Target, a class II glutamine amidotransferase from Gammaproteobacteria (possibly one domain of it): VCLSNTHPFVRELWGRNWCFAHNGQLAEFSPSVTFYRPVGVTDSEAAFCDLLNRVREAFPEPVEVEQLLPTLIQACTEYRSKGVFNCLLSDGDWLFCFCS
Starting binder, a minibinder of 85 residues: MNFYEEFYFNLKKSKKFKFSEKFQLKLIKELAESGLKSAEELVKKMIEIIKNDLGELLKEEADDGEEVLDDIIDELEKYLKELES

Predicted structure:
Amino acid sequence: VCLSNTHPFVRELWGRNWCFAHNGQLAEFSPSVTFYRPVGVTDSEAAFCDLLNRVREAFPEPVEVEQLLPTLIQACTEYRSKGVFNCLLSDGDWLFCFCS
Amino acid sequence: MNFYEEFYFNLKKSKKFKFSEKFQLKLIKELAESGLKSAEELVKKMIEIIKNDLGELLKEEADDGEEVLDDIIDELEKYLKELES
Repeated sequence: VCLSNTHPFVRELWGRNWCFAHNGQLAEFSPSVTFYRPVGVTDSEAAFCDLLNRVREAFPEPVEVEQLLPTLIQACTEYRSKGVFNCLLSDGDWLFCFCS
Repeated sequence: MNFYEEFYFNLKKSKKFKFSEKFQLKLIKELAESGLKSAEELVKKMIEIIKNDLGELLKEEADDGEEVLDDIIDELEKYLKELES
């Protein structure tokens, strides 16, 4: 396990702290950079920002987990198609895990 | 075709308690460092981390922190039992 590549990232959405850790590498990844933009150069941070952009654009205001989950699954499925993608994500209320 | 295994768990058991950034970061970091490969292994590790490393933080951050801790552990142990059956 490489800790430098899986350092938790934190961003704010809906007044909550969202925390993300990822292990893997993504190829041919073209992330959205609308509301959340990476500060560093890692694919992990880029995927996190892209994920939050998808959520923010689909749901500008908080929604229940049942509405949120399909958006998270769709994003993570797409990332997995581009490489190794295993992640942990928390929005403060829920812990989500996408493991292969 | 199979996609991926997914697991999600409600970290918040009480409306009175909101998990701090410290709690979230510590939990996520320790889980990520474990290299977990299944929901069963993840839940076992969550129980360990929460009991051993985060219990004092929960007690410090909420008046009913022991009840919150007990409730979270009870729910995780129940879920683990379902995974093992």

What does the binder meet on this target? Its first strand pairs, backbone to backbone, with target residues Cys99, Cys97 and Leu95, and the loop after it pairs with Asp93. Side chains from that strand face a greasy patch made by Val65, Leu69 and Ile73 of a target helix together with Trp94, Phe96 and Phe98. The binder's first helix covers a second patch, made of Pro8, Val10, Cys19, Ala21, Leu88 and Ser90. Its second helix adds Leu42 against Cys97 and Met46 against Leu95. Every structure and every binding effect described here comes from computation; none has been measured. Each variant is compared with the reference, meaning the best design so far, which at first is the starting binder.

What if two loop residues flanking the first strand change together, p.Phe3Tyr before it and p.Lys12Asp after it?

Result: predicted binding is about level with the reference, which stays in place. The binder's Phe3 makes a backbone hydrogen bond to Arg80 of the target, and Tyr3 keeps only a marginal touch on Cys99 and Ser100. Lys12 pairs through its backbone with Asp93, and Asp12 nearly loses that contact. Placing one acid beside another should not help, yet no clear cost appears, so these edge contacts may matter little.

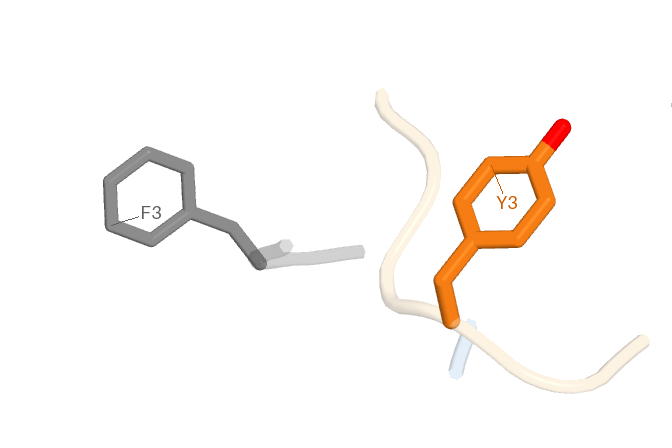
Close-up of p.Phe3Tyr, old side chain gray and new one orange, with the old binder laid onto the new pose and no target residue (blue) close enough to be drawn. Only one of the repeated predictions is pictured each time, with dashes for its possible hydrogen bonds; some don't hold up in repeat predictions, and the text doesn't count them.

How does the reference respond to p.Glu6Val on the first strand, combined with p.Lys18Arg in the loop before the first helix?

Result: the modelled interaction gets stronger, and this variant becomes the reference. Glu6 rests on the target's Ile73, while Val6 reaches both Ile73 and Phe98. Lys18 has no steady partner; Arg18 forms a salt bridge with Asp93 and lies along Arg16 and Gly92, despite the like charge of Arg16. A greasy side chain probably suits the Ile73 and Phe98 surface better than an acid, but the pair cannot be split here.

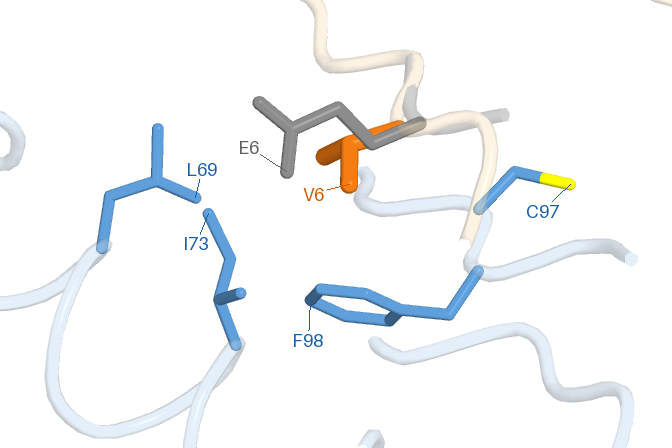
Close-up of p.Glu6Val with target residues Leu69, Ile73, Cys97 and Phe98.

Can the first helix take p.Ile28Gln in its middle and p.Glu33Asn near its end?

Result: the variant is inferior by the score, and the reference is kept. Ile28 sits against Pro8, Ala21, Leu88 and Ser90. Gln28 stays near Pro8 and Leu88, adds Cys19, and its side chain hydrogen-bonds to the backbone of Cys19 and Leu88. Glu33 has only a marginal contact with Ser4, which Asn33 lacks. The likely cost is a polar amide in a greasy pocket, which the new hydrogen bonds do not appear to repay.

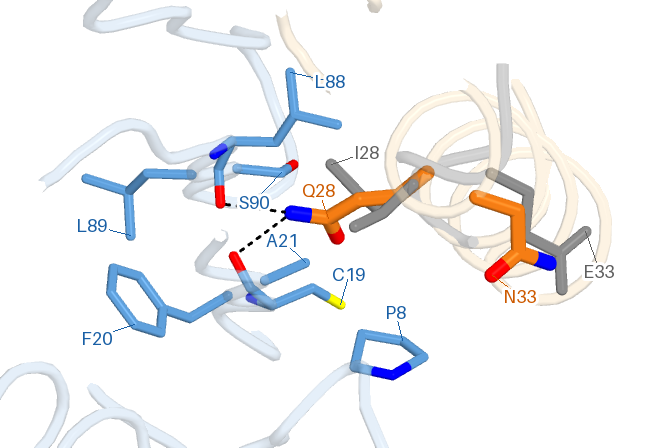
Close-up of p.Ile28Gln and p.Glu33Asn with target residues Pro8, Cys19, Phe20, Ala21, Leu88, Leu89 and Ser90.

What do p.Lys29Arg and p.Leu31Asn, also on the first helix, do together?

Result: there is a large predicted loss, and the reference does not change. Arg29 lies against the target's Pro8 just as Lys29 does. Leu31 has slight contact with Leu88 and Leu95, and Asn31 settles on Leu88 alone. A polar amide facing Leu88 is a plausible part of the problem, though these small local changes do not explain so big a drop.

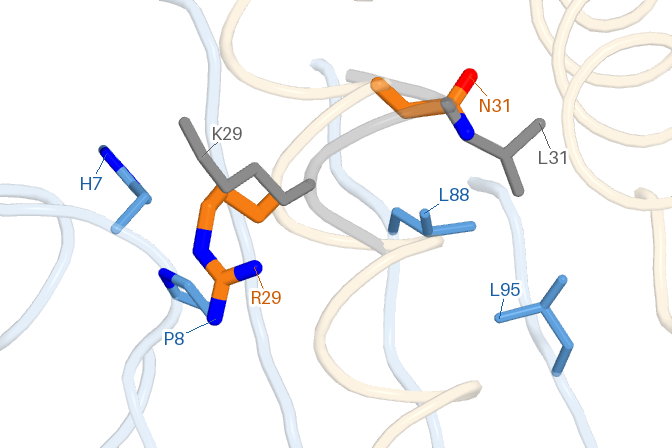
Close-up of p.Lys29Arg and p.Leu31Asn with target residues His7, Pro8, Leu88 and Leu95.

Does the reference need the hydroxyl of Tyr4, in the loop before the first strand, and the ring of Phe19, in the loop before the first helix? The variant carries p.Tyr4Phe and p.Phe19Thr.

Result: by the model it is about as likely to bind as the reference, which remains. The side chain of Tyr4 hydrogen-bonds to the backbone of Cys76 and Phe85. Phe4 gives that up but still covers Cys76, Thr77, Arg80, Phe98, Cys99 and Ser100. Phe19 barely meets Gly92, whereas the side chain of Thr19 hydrogen-bonds to its backbone. Keeping an aromatic ring at position 4 may preserve most of what matters there, but the two effects could also offset each other.

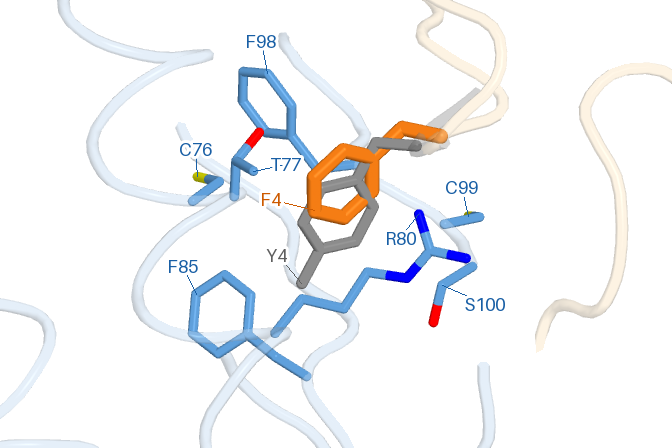
Close-up of p.Tyr4Phe with target residues Cys76, Thr77, Arg80, Phe85, Phe98, Cys99 and Ser100.

What follows from p.Tyr8Leu, a single substitution at the centre of the first strand?

Result: predicted binding is stronger, and this variant is the new reference. Tyr8 touches the target's Val65, Leu69, Trp94 and Phe96; Leu8 keeps all of these but Leu69. Nearby, Tyr4 gains Ile73 and Val6 gains Phe96, while Tyr4 gives up Cys76, Arg80 and Cys99. A purely greasy side chain without a hydroxyl probably suits this patch better, even with one contact fewer.

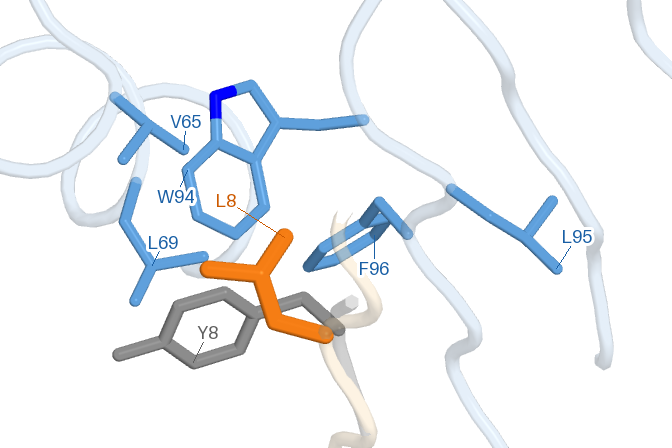
Close-up of p.Tyr8Leu with target residues Val65, Leu69, Trp94, Leu95 and Phe96.

Is the shape of the greasy residue at position 28 important? One variant joins p.Ile28Leu with p.Leu36Phe, in the loop between the helices.

Result: no clear change is predicted, and the reference holds. Ile28 meets Cys19, Ala21, Leu88 and Leu95 of the target; Leu28 meets Cys19, Phe20 and Leu88. At position 36, leucine lies on Asn86, Cys87 and Leu88, and phenylalanine on Asn86, Leu88 and Cys99. Both swaps exchange one greasy side chain for another, which may be why so little shifts.

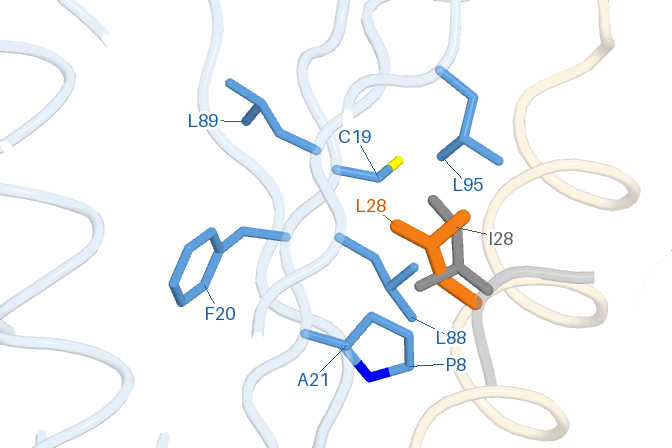
Close-up of p.Ile28Leu with target residues Pro8, Cys19, Phe20, Ala21, Leu88, Leu89 and Leu95.

What happens when p.Leu11Pro, in the loop just after the first strand, comes with p.Ala39Asn on the second helix?

Result: the variant is less likely to bind, by the model, so the reference stands. Leu11 pairs with Asp93 through its backbone and covers Asp93, Trp94 and Leu95. Pro11 keeps only a faint touch on Asp93. Ala39 has just a marginal contact with Cys99, and Asn39 has none. Proline is poorly suited to backbone pairing, which probably accounts for much of the loss, though Asn39 could contribute.

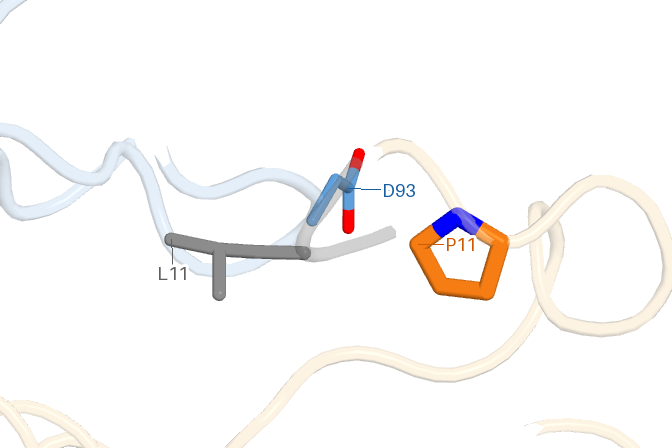
Close-up of p.Leu11Pro with target residue Asp93, the old binder laid onto the new pose.

And p.Ile28Leu by itself, on the same reference?

Result: the score barely separates the two, and the reference is retained. Leu28 trades the target's Ala21 for Phe20 and keeps Cys19, Leu88 and Leu95. Elsewhere Lys12 gains a salt bridge with Glu64, while Leu11 loses its packing on Asp93, Trp94 and Leu95. The two side chains are equally greasy and alike in size, which fits the flat outcome.

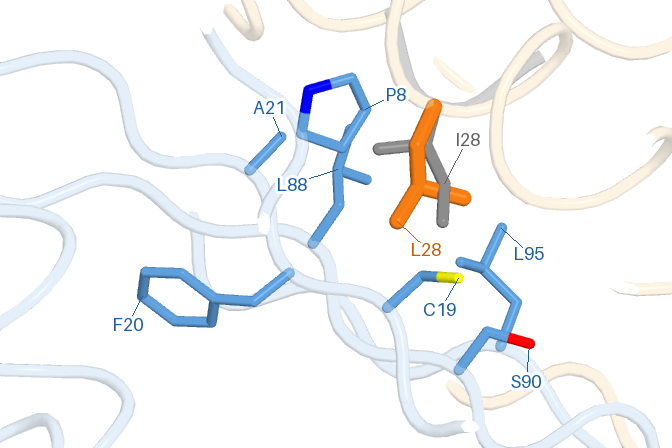
Close-up of p.Ile28Leu with target residues Pro8, Cys19, Phe20, Ala21, Leu88, Ser90 and Leu95.

How does the reference fare with p.Leu11Phe after the first strand and p.Phe19Leu before the first helix?

Result: a predicted gain, and the variant takes over as the reference. Phe11 keeps the backbone pairing with Asp93 and the packing on Asp93, Trp94 and Leu95. Phe19 has no steady target contact, whereas Leu19 pairs through its backbone with Gly92 and lies against it. The larger aromatic at position 11 may offer more greasy surface to Trp94 and Leu95, but the new contacts at 19 could matter as much, and nothing here separates them.

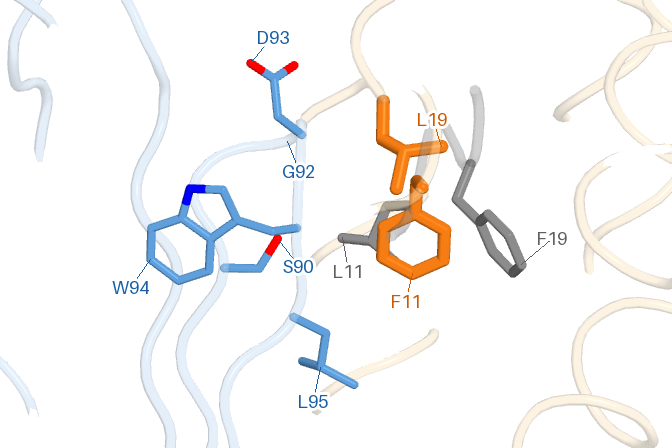
Close-up of p.Leu11Phe and p.Phe19Leu with target residues Ser90, Gly92, Asp93, Trp94 and Leu95.

Does p.Leu36Phe, alone in the loop between the helices, change anything?

Result: predicted binding is essentially unchanged, and the reference is not replaced. Leu36 only grazes the target's Cys99 in this reference, while Phe36 spreads over Leu88, Cys97 and Cys99. The contacts do not show why this extra coverage brings no clear benefit.

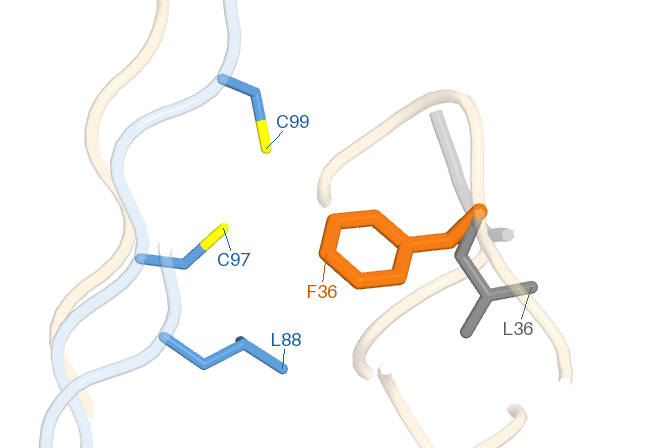
Close-up of p.Leu36Phe with target residues Leu88, Cys97 and Cys99.

Can a flexible side chain replace the ring at position 11? The variant has p.Phe11Met and, next to it, p.Lys12His.

Result: the modelled interaction gets weaker, and the reference is kept. Met11 retains the backbone pairing with Asp93 and the contact with Trp94 but loses Leu95. His12 gains backbone pairing and packing with Asp93, where Lys12 has only a slight touch. Losing the aromatic ring beside Trp94 is a reasonable suspect, although His12 is not ruled out.

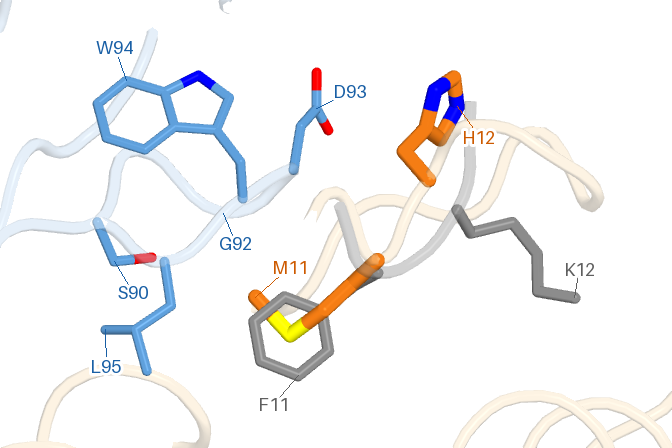
Close-up of p.Phe11Met and p.Lys12His with target residues Ser90, Gly92, Asp93, Trp94 and Leu95.

Does p.Ile28Leu behave differently now that positions 11 and 19 have changed?

Result: it does not; the variant is level with the reference, which stays. Ile28 touches the target's Pro8, Cys19, Ala21, Leu88 and Leu95. Leu28 gives up Pro8 and Ala21 and picks up Phe20. The pocket seems to accept either branched, greasy side chain.

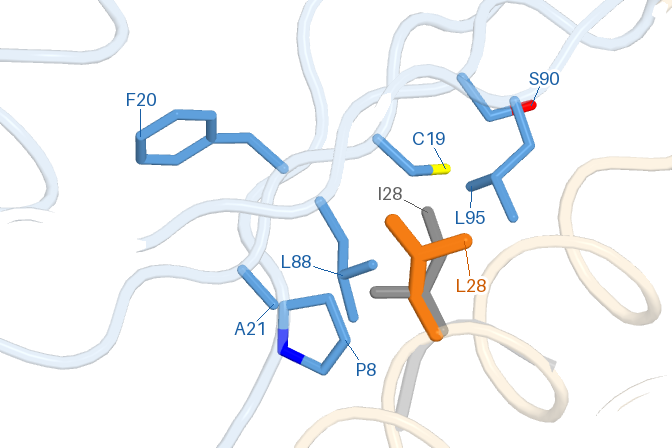
Close-up of p.Ile28Leu with target residues Pro8, Cys19, Phe20, Ala21, Leu88, Ser90 and Leu95.

What do p.Val6Glu on the first strand and p.Arg18Lys before the first helix do to the reference?

Result: predicted binding is much weaker, and the reference is unchanged. Val6 covers Ile73, Phe96 and Phe98 of the target, and Glu6 loses Phe98. Lys18 keeps every contact of Arg18, including the salt bridge with Asp93. The likelier culprit is therefore a charged acid on a greasy patch, though the two substitutions are not tested apart.

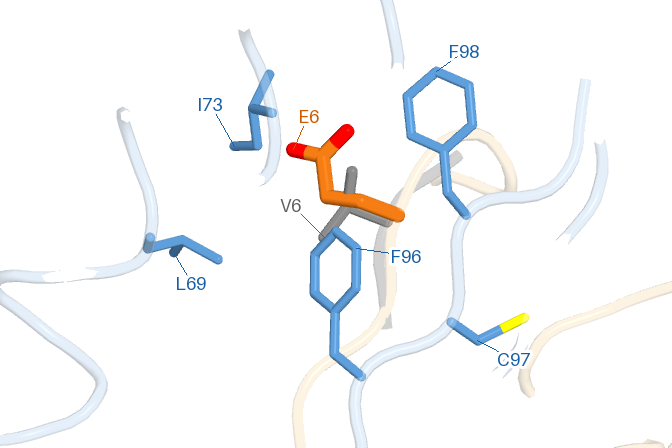
Close-up of p.Val6Glu with target residues Leu69, Ile73, Phe96, Cys97 and Phe98.

What if the first helix carries both p.Gln24Tyr and p.Ile28Ser?

Result: the variant is far inferior by the score, and the reference remains. The side chain of Gln24 hydrogen-bonds to Ser90 and to the backbone of Asn17 and Ser90, and it lies on Cys19 and Gly92. Tyr24 instead hydrogen-bonds to the backbone of Cys19, Phe20 and Leu88, and packs against Pro8, Cys19 and Ser90. Ser28 keeps only Pro8 of the five residues Ile28 touches. A small polar serine probably leaves the greasy pocket poorly filled, but the share due to Tyr24 is unknown.

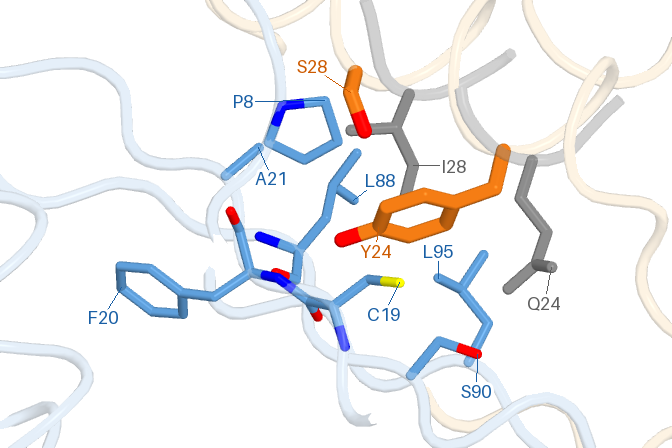
Close-up of p.Gln24Tyr and p.Ile28Ser with target residues Pro8, Cys19, Phe20, Ala21, Leu88, Ser90 and Leu95, the old binder laid onto the new pose.

Would the first strand accept p.Leu8Ile, with p.Phe17Gln in the loop beyond it?

Result: neither a gain nor a loss stands out, so the reference is kept. Ile8 meets the same target residues as Leu8: Val65, Trp94 and Phe96. Phe17 only brushes Asp93, and Gln17 has no steady contact. The similar size and greasiness of leucine and isoleucine fit this outcome.

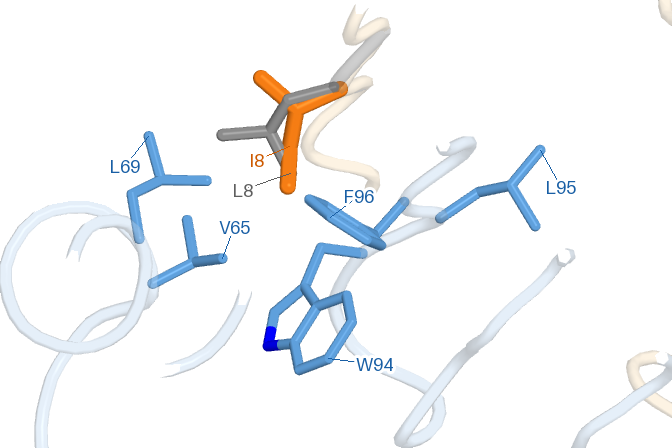
Close-up of p.Leu8Ile with target residues Val65, Leu69, Trp94, Leu95 and Phe96.

What is the effect of p.Glu5Thr at the start of the first strand together with p.Leu31Phe on the first helix?

Result: a large predicted loss, and the reference stays. Thr5 keeps the backbone pairing of Glu5 with Cys99. Leu31 rests on Leu88 alone, while Phe31 spreads over Ala21, His22, Asn23, Asn86, Cys87 and Leu88, and its backbone hydrogen-bonds to Asn23. Meanwhile Gln24 loses its hydrogen bond to Ser90 and its packing on Gly92. The bulkier ring may disturb the helix's fit, though a cost from Thr5 cannot be excluded.

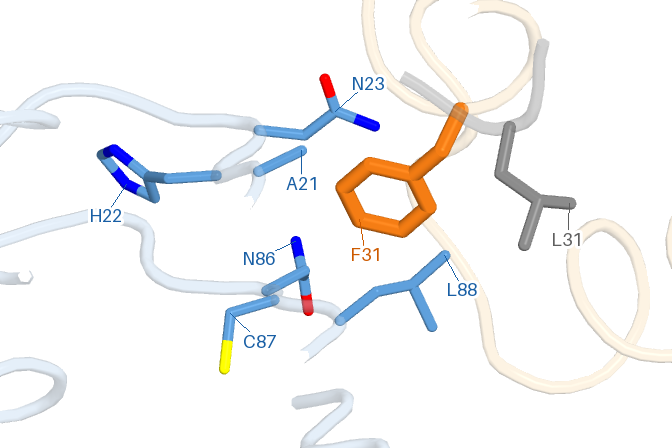
Close-up of p.Leu31Phe with target residues Ala21, His22, Asn23, Asn86, Cys87 and Leu88, the old binder laid onto the new pose.

Which design is best overall? It is the reference set by p.Leu11Phe with p.Phe19Leu, which also carries p.Glu6Val, p.Lys18Arg and p.Tyr8Leu. Its predicted binding is far stronger than that of the starting binder, and the model is confident of its interface.

Best design: MNFYEVFLFNFKKSKKFRLSEKFQLKLIKELAESGLKSAEELVKKMIEIIKNDLGELLKEEADDGEEVLDDIIDELEKYLKELES

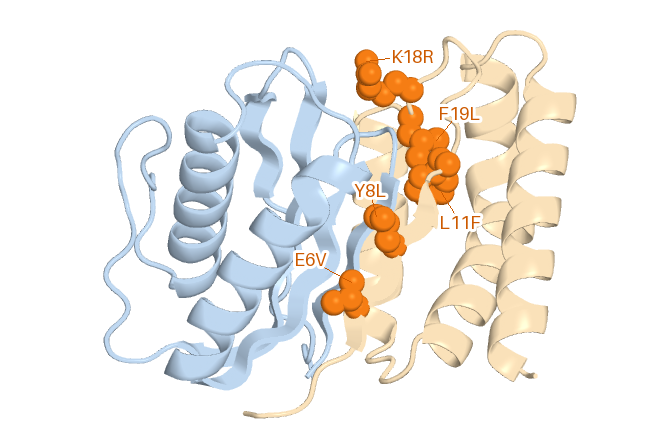
The whole final complex, target pale blue and binder pale orange, with the side chains that differ from the start as orange spheres.

What, then, does this target want from a binder? The predictions favor a strand that pairs with Cys99, Cys97 and Leu95 and continues to Asp93, so proline at position 11 is best avoided. Position 8 wants a greasy, non-aromatic side chain against Val65, Trp94 and Phe96: leucine is predicted to beat tyrosine when tested alone, and isoleucine looks equivalent. Position 6 appears to want a greasy residue rather than an acid against Ile73 and Phe98, and position 11 an aromatic one beside Trp94, though both were only tested alongside other substitutions.

What should the first helix offer? Position 28 wants isoleucine or leucine in the pocket around Cys19 and Leu88; the variants with glutamine or serine there fare worse, each with a second change present. Leucine is the safest choice at position 31, since the variants carrying asparagine or phenylalanine both lose heavily, again in company. Gln24 is worth keeping for its hydrogen bonds to Asn17 and Ser90, although its one replacement came with Ser28. In the loop before the helix, a positive charge at position 18 can pair with Asp93, and leucine at 19 can pair with Gly92, but neither has been credited on its own. Position 36 tolerates leucine or phenylalanine, a reminder that added contact does not always bring a predicted gain.